The target is a tetracyclin repressor-like C-terminal domain-containing protein from Pseudomonas.

Target sequence: MECSVRDRIRRLEVLPNAGMAITGFFAEVLNRTLTDPLHRGCLLVNSALEATAEDPDLRQAIATELETIRCFFRDRLLAFSKQSSGAVVIDGCQGANHLLSVLLGVRVLARVSPDPTCVTEAIEIALNNLGLPPLVHSNVH

Starting minibinder: DIYDLPDKYVRLKRLKRKQKRKRKGPKSKEDEEIDKMRKEISKKMGKAMKIYLEQPGAEEDEDFQKMMKNISEDIDEAMKRVKKLL

Here is the predicted structure of the unmutated complex.
């Protein structure tokens, strides 16, 4: 079942393991990437690439959604730091910006070169750099 | 297809810039009408994006599909009018 980013966030933000919430988010994104037979990419990303100063309502909708995602990552990273005795190397804001950048990059790659290896490696490296659980430990079923 | 709509809108914007570059006088009434059409299309695209992002299953919803189709038709009409000014 396909769901919106906000539905995904609502399901994952209540998980007691904050690190698994972030890994679960990327696991679901990866699965959608691997099972999209038309390689259509992400409507959010495609629209963001084309919006200009002439498109204020479109830009605002996109900016609002990106901020929603950033806040989810930041909140989960702060909770993860408390749960893991300070294992997070950088602050939650910097980590959230990094994770958001990786997310957007993965979605662009899904459109133009859907190589599962490259996408999986990008996600795994980002998770590892922040001390987060790897994809193999995600039990999102 | 809703995934093609951003590219289609970019084509309209590029075509209008080409027409503006070739225009040799001040804006006509038709130029002003086309500018109004483009602004309305941009506003509708913003509304559609908001609905898409906020509502689960929006892309499969018949009313949303009609909205996206109407935007596509508006773009087609605007492009047709721009081409007549070239």
């Amino acid at each position: 079942m396909e769901c919106s980013v906000r539905d995904r966030i609502r399901r994952l933000e209540v998980l007691p393991n904050a690190g698994m919430a972030i890994t679960g988010f990327f696991a679901e994104v990866l699965n959608r990437t691997l099972t999209d037979p038309l390689h259509r990419g992400c409507l959010l990303v495609n629209s963001a690439l084309e919006a200009t100063a002439e498109d204020p309502d479109l830009r605002q909708a996109i900016a609002t959604e990106l901020e929603t995602i950033r806040c989810f990552f930041r909140d989960r990273l702060l909770a993860f730091s408390k749960q893991s005795s300070g294992a997070v190397v950088i602050d939650g804001c910097q980590g959230a910006n990094h994770l958001l950048s990786v997310l957007l990059g993965v979605r662009v790659l899904a459109r133009v070169s859907p190589d599962p290896t490259c996408v999986t490696e990008a996600i795994e490296i980002a998770l590892n750099n922040l001390g987060l659980p790897p994809l193999v430990h995600s039990n999102v079923h | 297809d809703i995934y093609d709509l951003p590219d289609k809108y970019v084509r309209l914007k590029r075509l209008k810039r080409k027409q503006k570059r070739k225009r040799k006088g001040p804006k006509s009434k038709e130029d002003e009408e086309i500018d109004k059409m483009r602004k309305e299309i941009s506003k509708k695209m913003g509304k559609a994006m908001k609905i898409y992002l906020e509502q689960p299953g929006a892309e499969e919803d018949e009313d949303f599909q009609k909205m996206m189709k109407n935007i596509s038709e508006d773009i087609d009409e605007a492009m047709k009018r721009v081409k007549k000014l070239l």

All structures and mutational effects are computational predictions, with no experimental confirmation.

## Mutant 1: K13G+M49Q

K13G+M49Q is flagged for a large predicted loss of affinity. In the starting design, which remains the baseline, binder K13 on helix 1 forms a salt bridge with target D55 and hydrogen bonds with T52 and the E50 backbone. Binder M49 on helix 2 rests against target L43, L58 and A61. The mutant cannot be placed reliably on the target. Losing the charge, putting a polar amide on a hydrophobic patch, or both could be responsible.

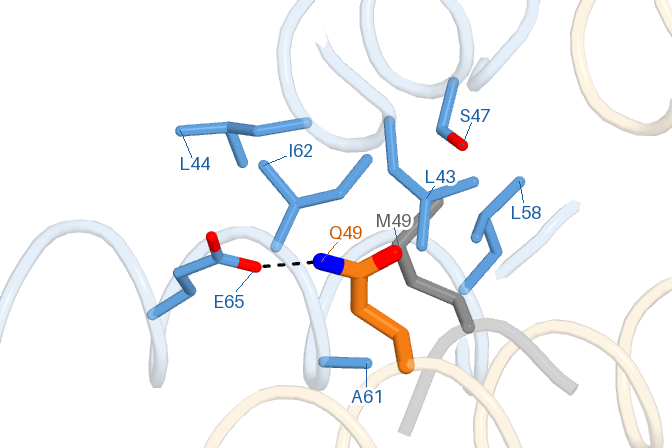
M49Q near target L43, L58 and A61, with the old side chain gray, the new one orange and target residues blue. Throughout, dashed lines are the polar contacts of just the one model drawn; some don't hold up in repeat predictions, and the text doesn't count them.

## Mutant 2: E59T

Computationally, the binder carrying E59T binds less favorably than the baseline, so the mutation is dropped. Binder E59 lies in a loop without lasting target contact, yet the mutant's binding position becomes uncertain. The contacts do not explain this loss.

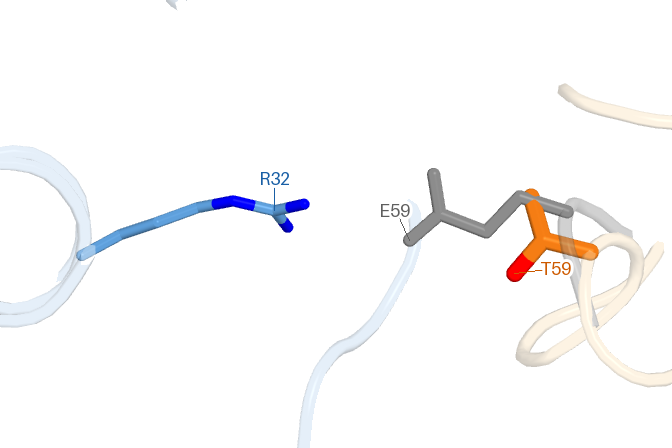
E59T near target R32, with the mutant overlaid on the baseline pose.

## Mutant 3: L53F+Q55K

The L53F+Q55K mutations greatly boost predicted affinity and give a new baseline. On helix 2, binder L53 contacts target L44 and E65, while F53 also reaches A61 and I62. Binder loop residue 55 makes no persistent contact in either form. The ring may cover this largely hydrophobic patch better, but its contribution is not isolated.

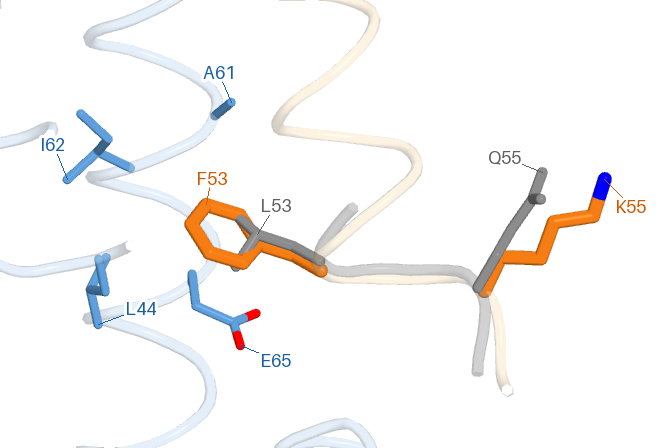
L53F+Q55K with target L44, A61, I62 and E65.

## Mutant 4: P56G

In the P56G mutant, the binder's modelled hold on the target is stronger, and the mutation is carried forward. Binder loop residue P56 sits against target D7, whereas glycine only grazes S4 and D7. Binder E54 also stops packing against target R6. Since contact diminishes, the benefit may come from a more flexible loop.

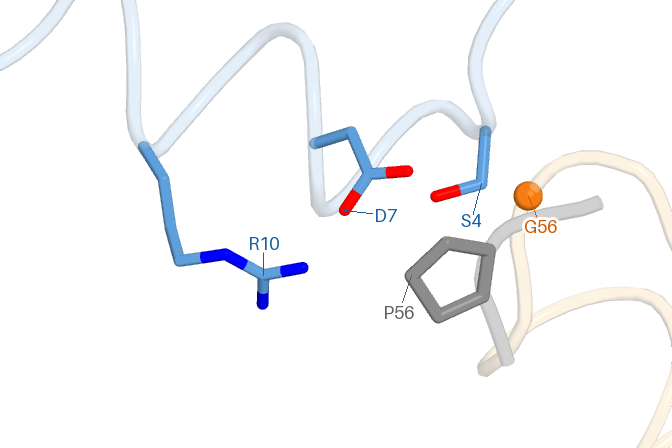
P56G with target S4, D7 and R10.

## Mutant 5: K13D+K50Q

In silico, the affinity of K13D+K50Q declines sharply, and the baseline stands. Binder D13 loses the lysine's bonds to target D55 and the E50 backbone, while helix 2 residue 50 skims target A61 before and after. A new salt bridge from binder D1 to target R40 does not compensate. The likelier cause is the loss of a positive charge beside acidic target residues, here compounded by repulsion.

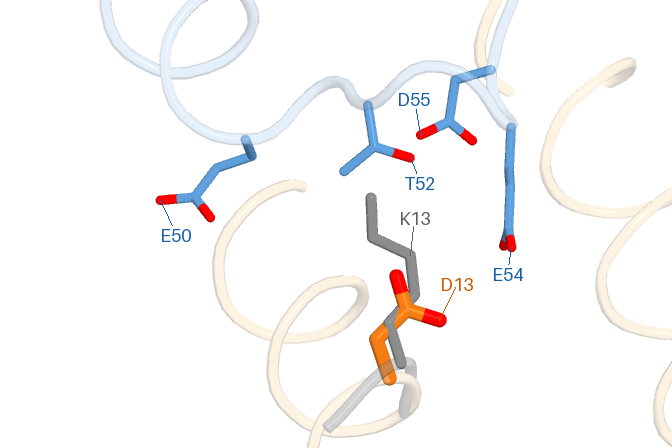
K13D with target E50, T52, E54 and D55.

## Mutant 6: D7E+G56Y

D7E+G56Y is flagged for a steep drop in computed affinity and is discarded. On helix 1, binder residue 7 loses its salt bridge to target R111. In the loop, binder Y56 lies against target M1, E2 and C3, and binder E54 regains packing with target R6. The added contacts bring no net benefit, perhaps because tyrosine restricts the loop, although either mutation could contribute.

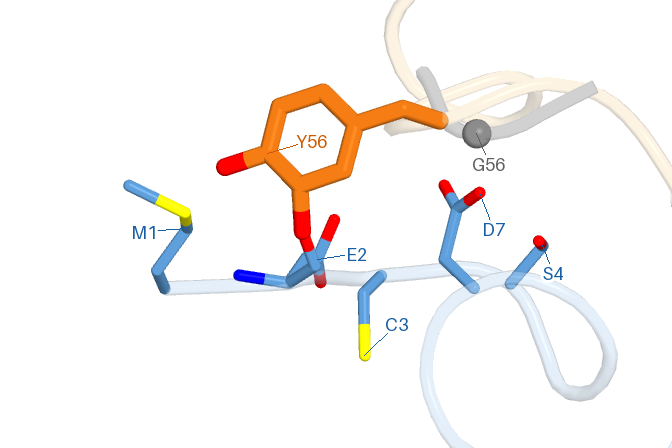
G56Y with target M1, E2, C3, S4 and D7.

## Mutant 7: P6F+R81M

The binder carrying P6F+R81M is computed to bind more favorably than the baseline and replaces it. On helix 1, binder F6 keeps proline's contact with target L43 and extends to N46, S47 and E50. Salt bridges appear from binder D1 and D4 to target R40, and from binder R14 to target E50. Binder residue 81 on helix 3 stays out of the interface, so phenylalanine is the probable, though unproven, source of the gain.

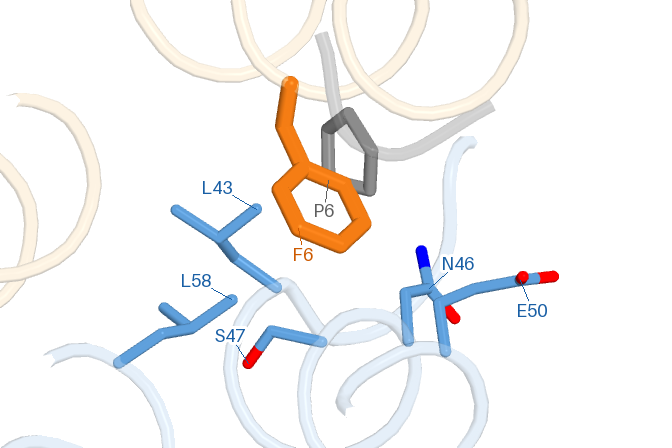
P6F with target L43, N46, S47, E50 and L58.

## Mutant 8: Y52F+G57D

The Y52F+G57D mutations leave predicted affinity about the same and are not retained. Either ring at binder position 52 on helix 2 meets target L43, suggesting that the hydroxyl is dispensable. Binder loop residue 57 has no stable target partner before or after.

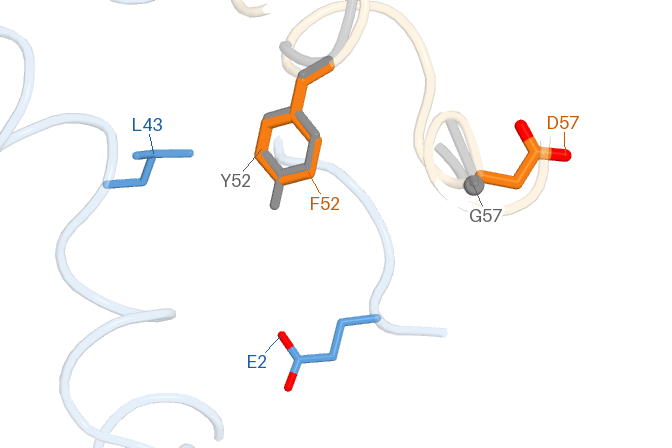
Y52F+G57D with target E2 and L43.

## Mutant 9: F53Y+G56Y

In the F53Y+G56Y mutant, the binder's hold is predicted to be weaker, so the baseline stays. Binder Y53 retains target L44 and E65 but loses A61 and I62, and binder Y56 now leans on target D7. The bridge from binder D4 to target R40 disappears. A hydroxyl may suit the hydrophobic patch poorly, or tyrosine may again hinder the loop.

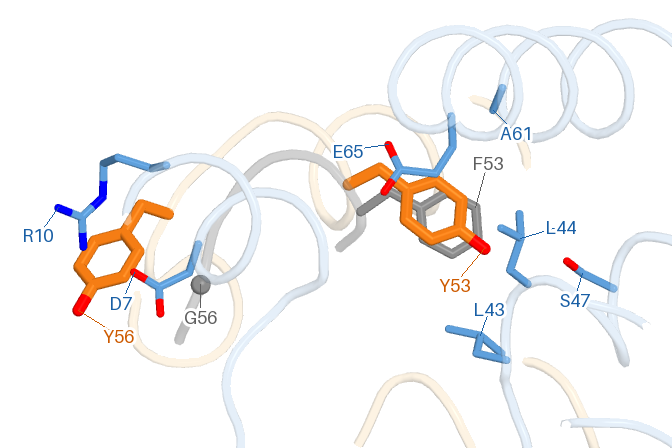
F53Y+G56Y with target residues including D7, L44, A61 and E65.

## Mutant 10: D7N+G57D

In silico, the affinity of D7N+G57D is on par with the baseline, which is kept. Neither binder position engages the target consistently, before or after. Binder D7 already lacks its earlier bridge to target R111, which may be why its charge appears expendable.

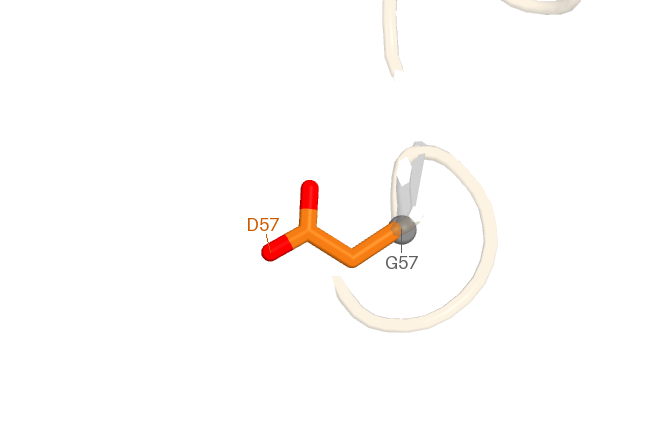
G57D, with no target residue near enough to draw.

## Mutant 11: Y52F+D74Q

Y52F+D74Q is flagged as roughly neutral for predicted affinity and is not adopted. Binder F52 again preserves tyrosine's packing against target L43. Binder residue 74 on helix 3 makes no sustained target contact as either aspartate or glutamine.

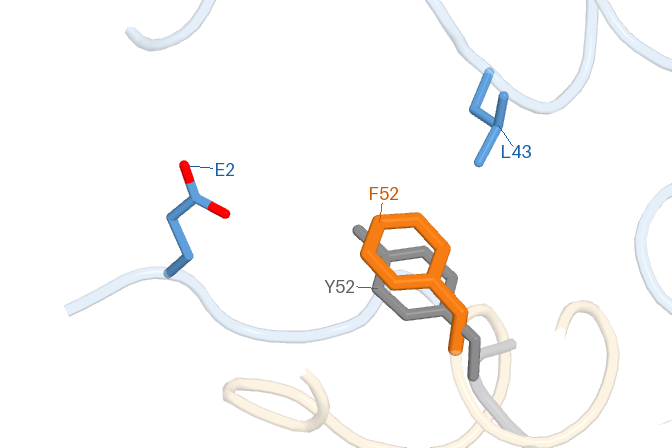
Y52F with target E2 and L43.

## Mutant 12: Y9F

Computationally, the binder carrying Y9F binds comparably to the baseline, which remains in place. On helix 1, binder Y9 packs against and hydrogen-bonds to target D55, whereas F9 merely brushes D55 and L58. Binder K13 shifts its hydrogen bond from the target E50 backbone to T52. The hydroxyl may be redundant because binder K13, R38 and S42 also engage target D55.

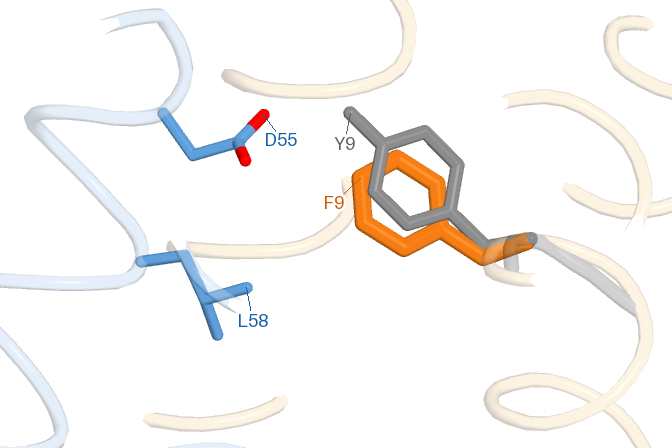
Y9F with target D55 and L58.

## Mutant 13: D7N+M49I

The D7N+M49I mutations largely preserve modelled affinity and are not carried forward. Binder I49 covers target L43 and L58 as methionine does, and binder residue 7 remains unengaged. The bridge from binder D4 to target R40 is lost without evident cost.

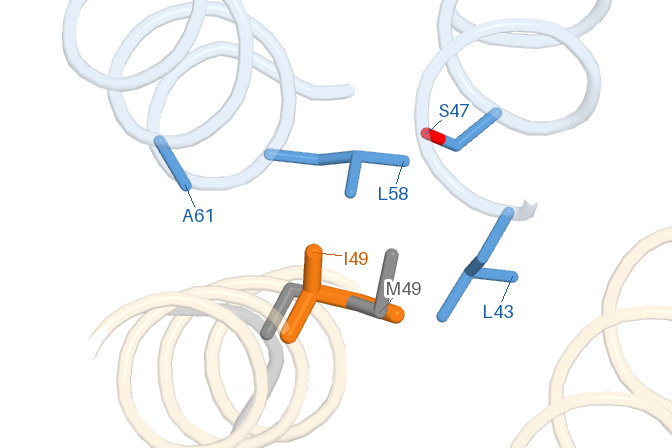
M49I with target L43, S47, L58 and A61.

## Mutant 14: K50R+F53L

In the K50R+F53L mutant, the binder's predicted hold is essentially unchanged, and the baseline stands. Binder R50, like lysine, only grazes target A61. Binder L53 keeps target E65 but gives up L44, A61 and I62, and binder D4 loses target R40. Binder M49 picks up target A61, possibly compensating. Phenylalanine at position 53 thus appears nonessential in this background, despite the earlier gain with L53F+Q55K.

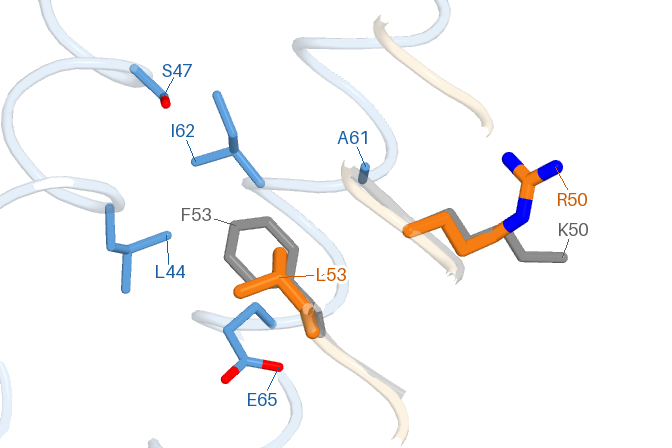
K50R+F53L with target L44, S47, A61, I62 and E65.

## Mutant 15: F6Y+E54A

In silico, the affinity of F6Y+E54A falls below the baseline, and both mutations are dropped. Binder Y6 gains a hydrogen bond to the target S47 backbone and keeps packing with L43, S47 and E50, but loses N46. On helix 2, binder E54 lightly contacts target R6, and alanine just reaches S4, R6 and R10. The cost could lie in burying a hydroxyl or in removing an acid near target arginines.

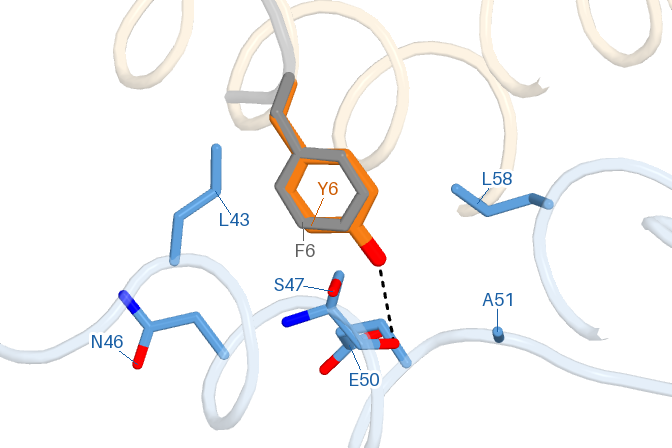
F6Y with target residues including L43, N46, S47 and E50.

## Mutant 16: M49I

M49I is flagged as making little difference to predicted affinity, and methionine is kept. Either side chain at this binder position contacts target L43 and L58, although the mutant again lacks the bridge from binder D4 to target R40. Hydrophobic character seems to matter more here than exact shape.

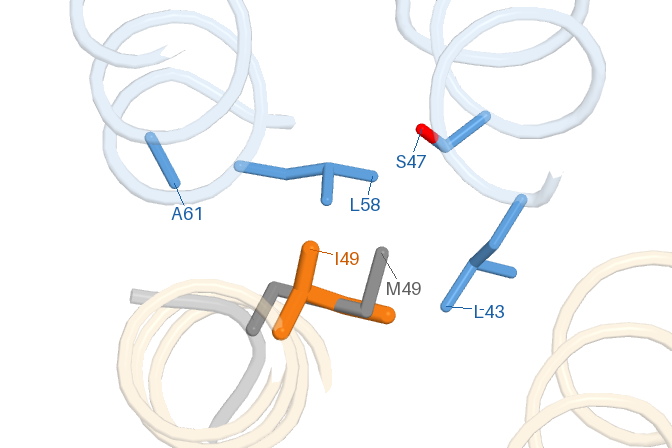
M49I beside target L43, S47, L58 and A61.

## Final design and target preferences

The best design is mutant 7, which carries P6F+L53F+Q55K+P56G+R81M relative to the start. It is predicted to bind far better than the starting design, with a confidently modelled interface.

Final sequence: DIYDLFDKYVRLKRLKRKQKRKRKGPKSKEDEEIDKMRKEISKKMGKAMKIYFEKGGAEEDEDFQKMMKNISEDIDEAMKMVKKLL

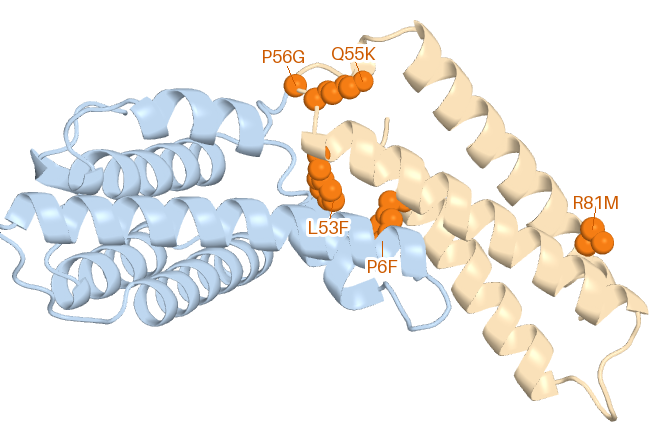
The final complex, with the target pale blue, the binder pale orange and side chains that differ from the start as orange spheres.

The predictions favor hydrophobic coverage of target L43, L44, L58, A61 and I62, supplied by binder I2, Y3, F6, M49, Y52 and F53. Phenylalanine at positions 6 and 53 accompanies gains, each time alongside another mutation. Position 49 accepts isoleucine, 52 accepts phenylalanine, and 53 tolerates leucine together with K50R.

They also favor positive charges and hydrogen-bond donors facing target E50, E54 and D55, supplied by binder K13, R14, R38 and S42. Lysine at position 13 is best retained, since both double mutants that replace it fare much worse. The binder's Y9 hydroxyl and its D4 bridge to target R40 appear optional. At binder loop position 56, glycine is preferred to proline.

The predictions argue against E59T and, less certainly because they appear only in pairs, against D7E, M49Q, E54A and tyrosine at binder positions 6, 53 and 56.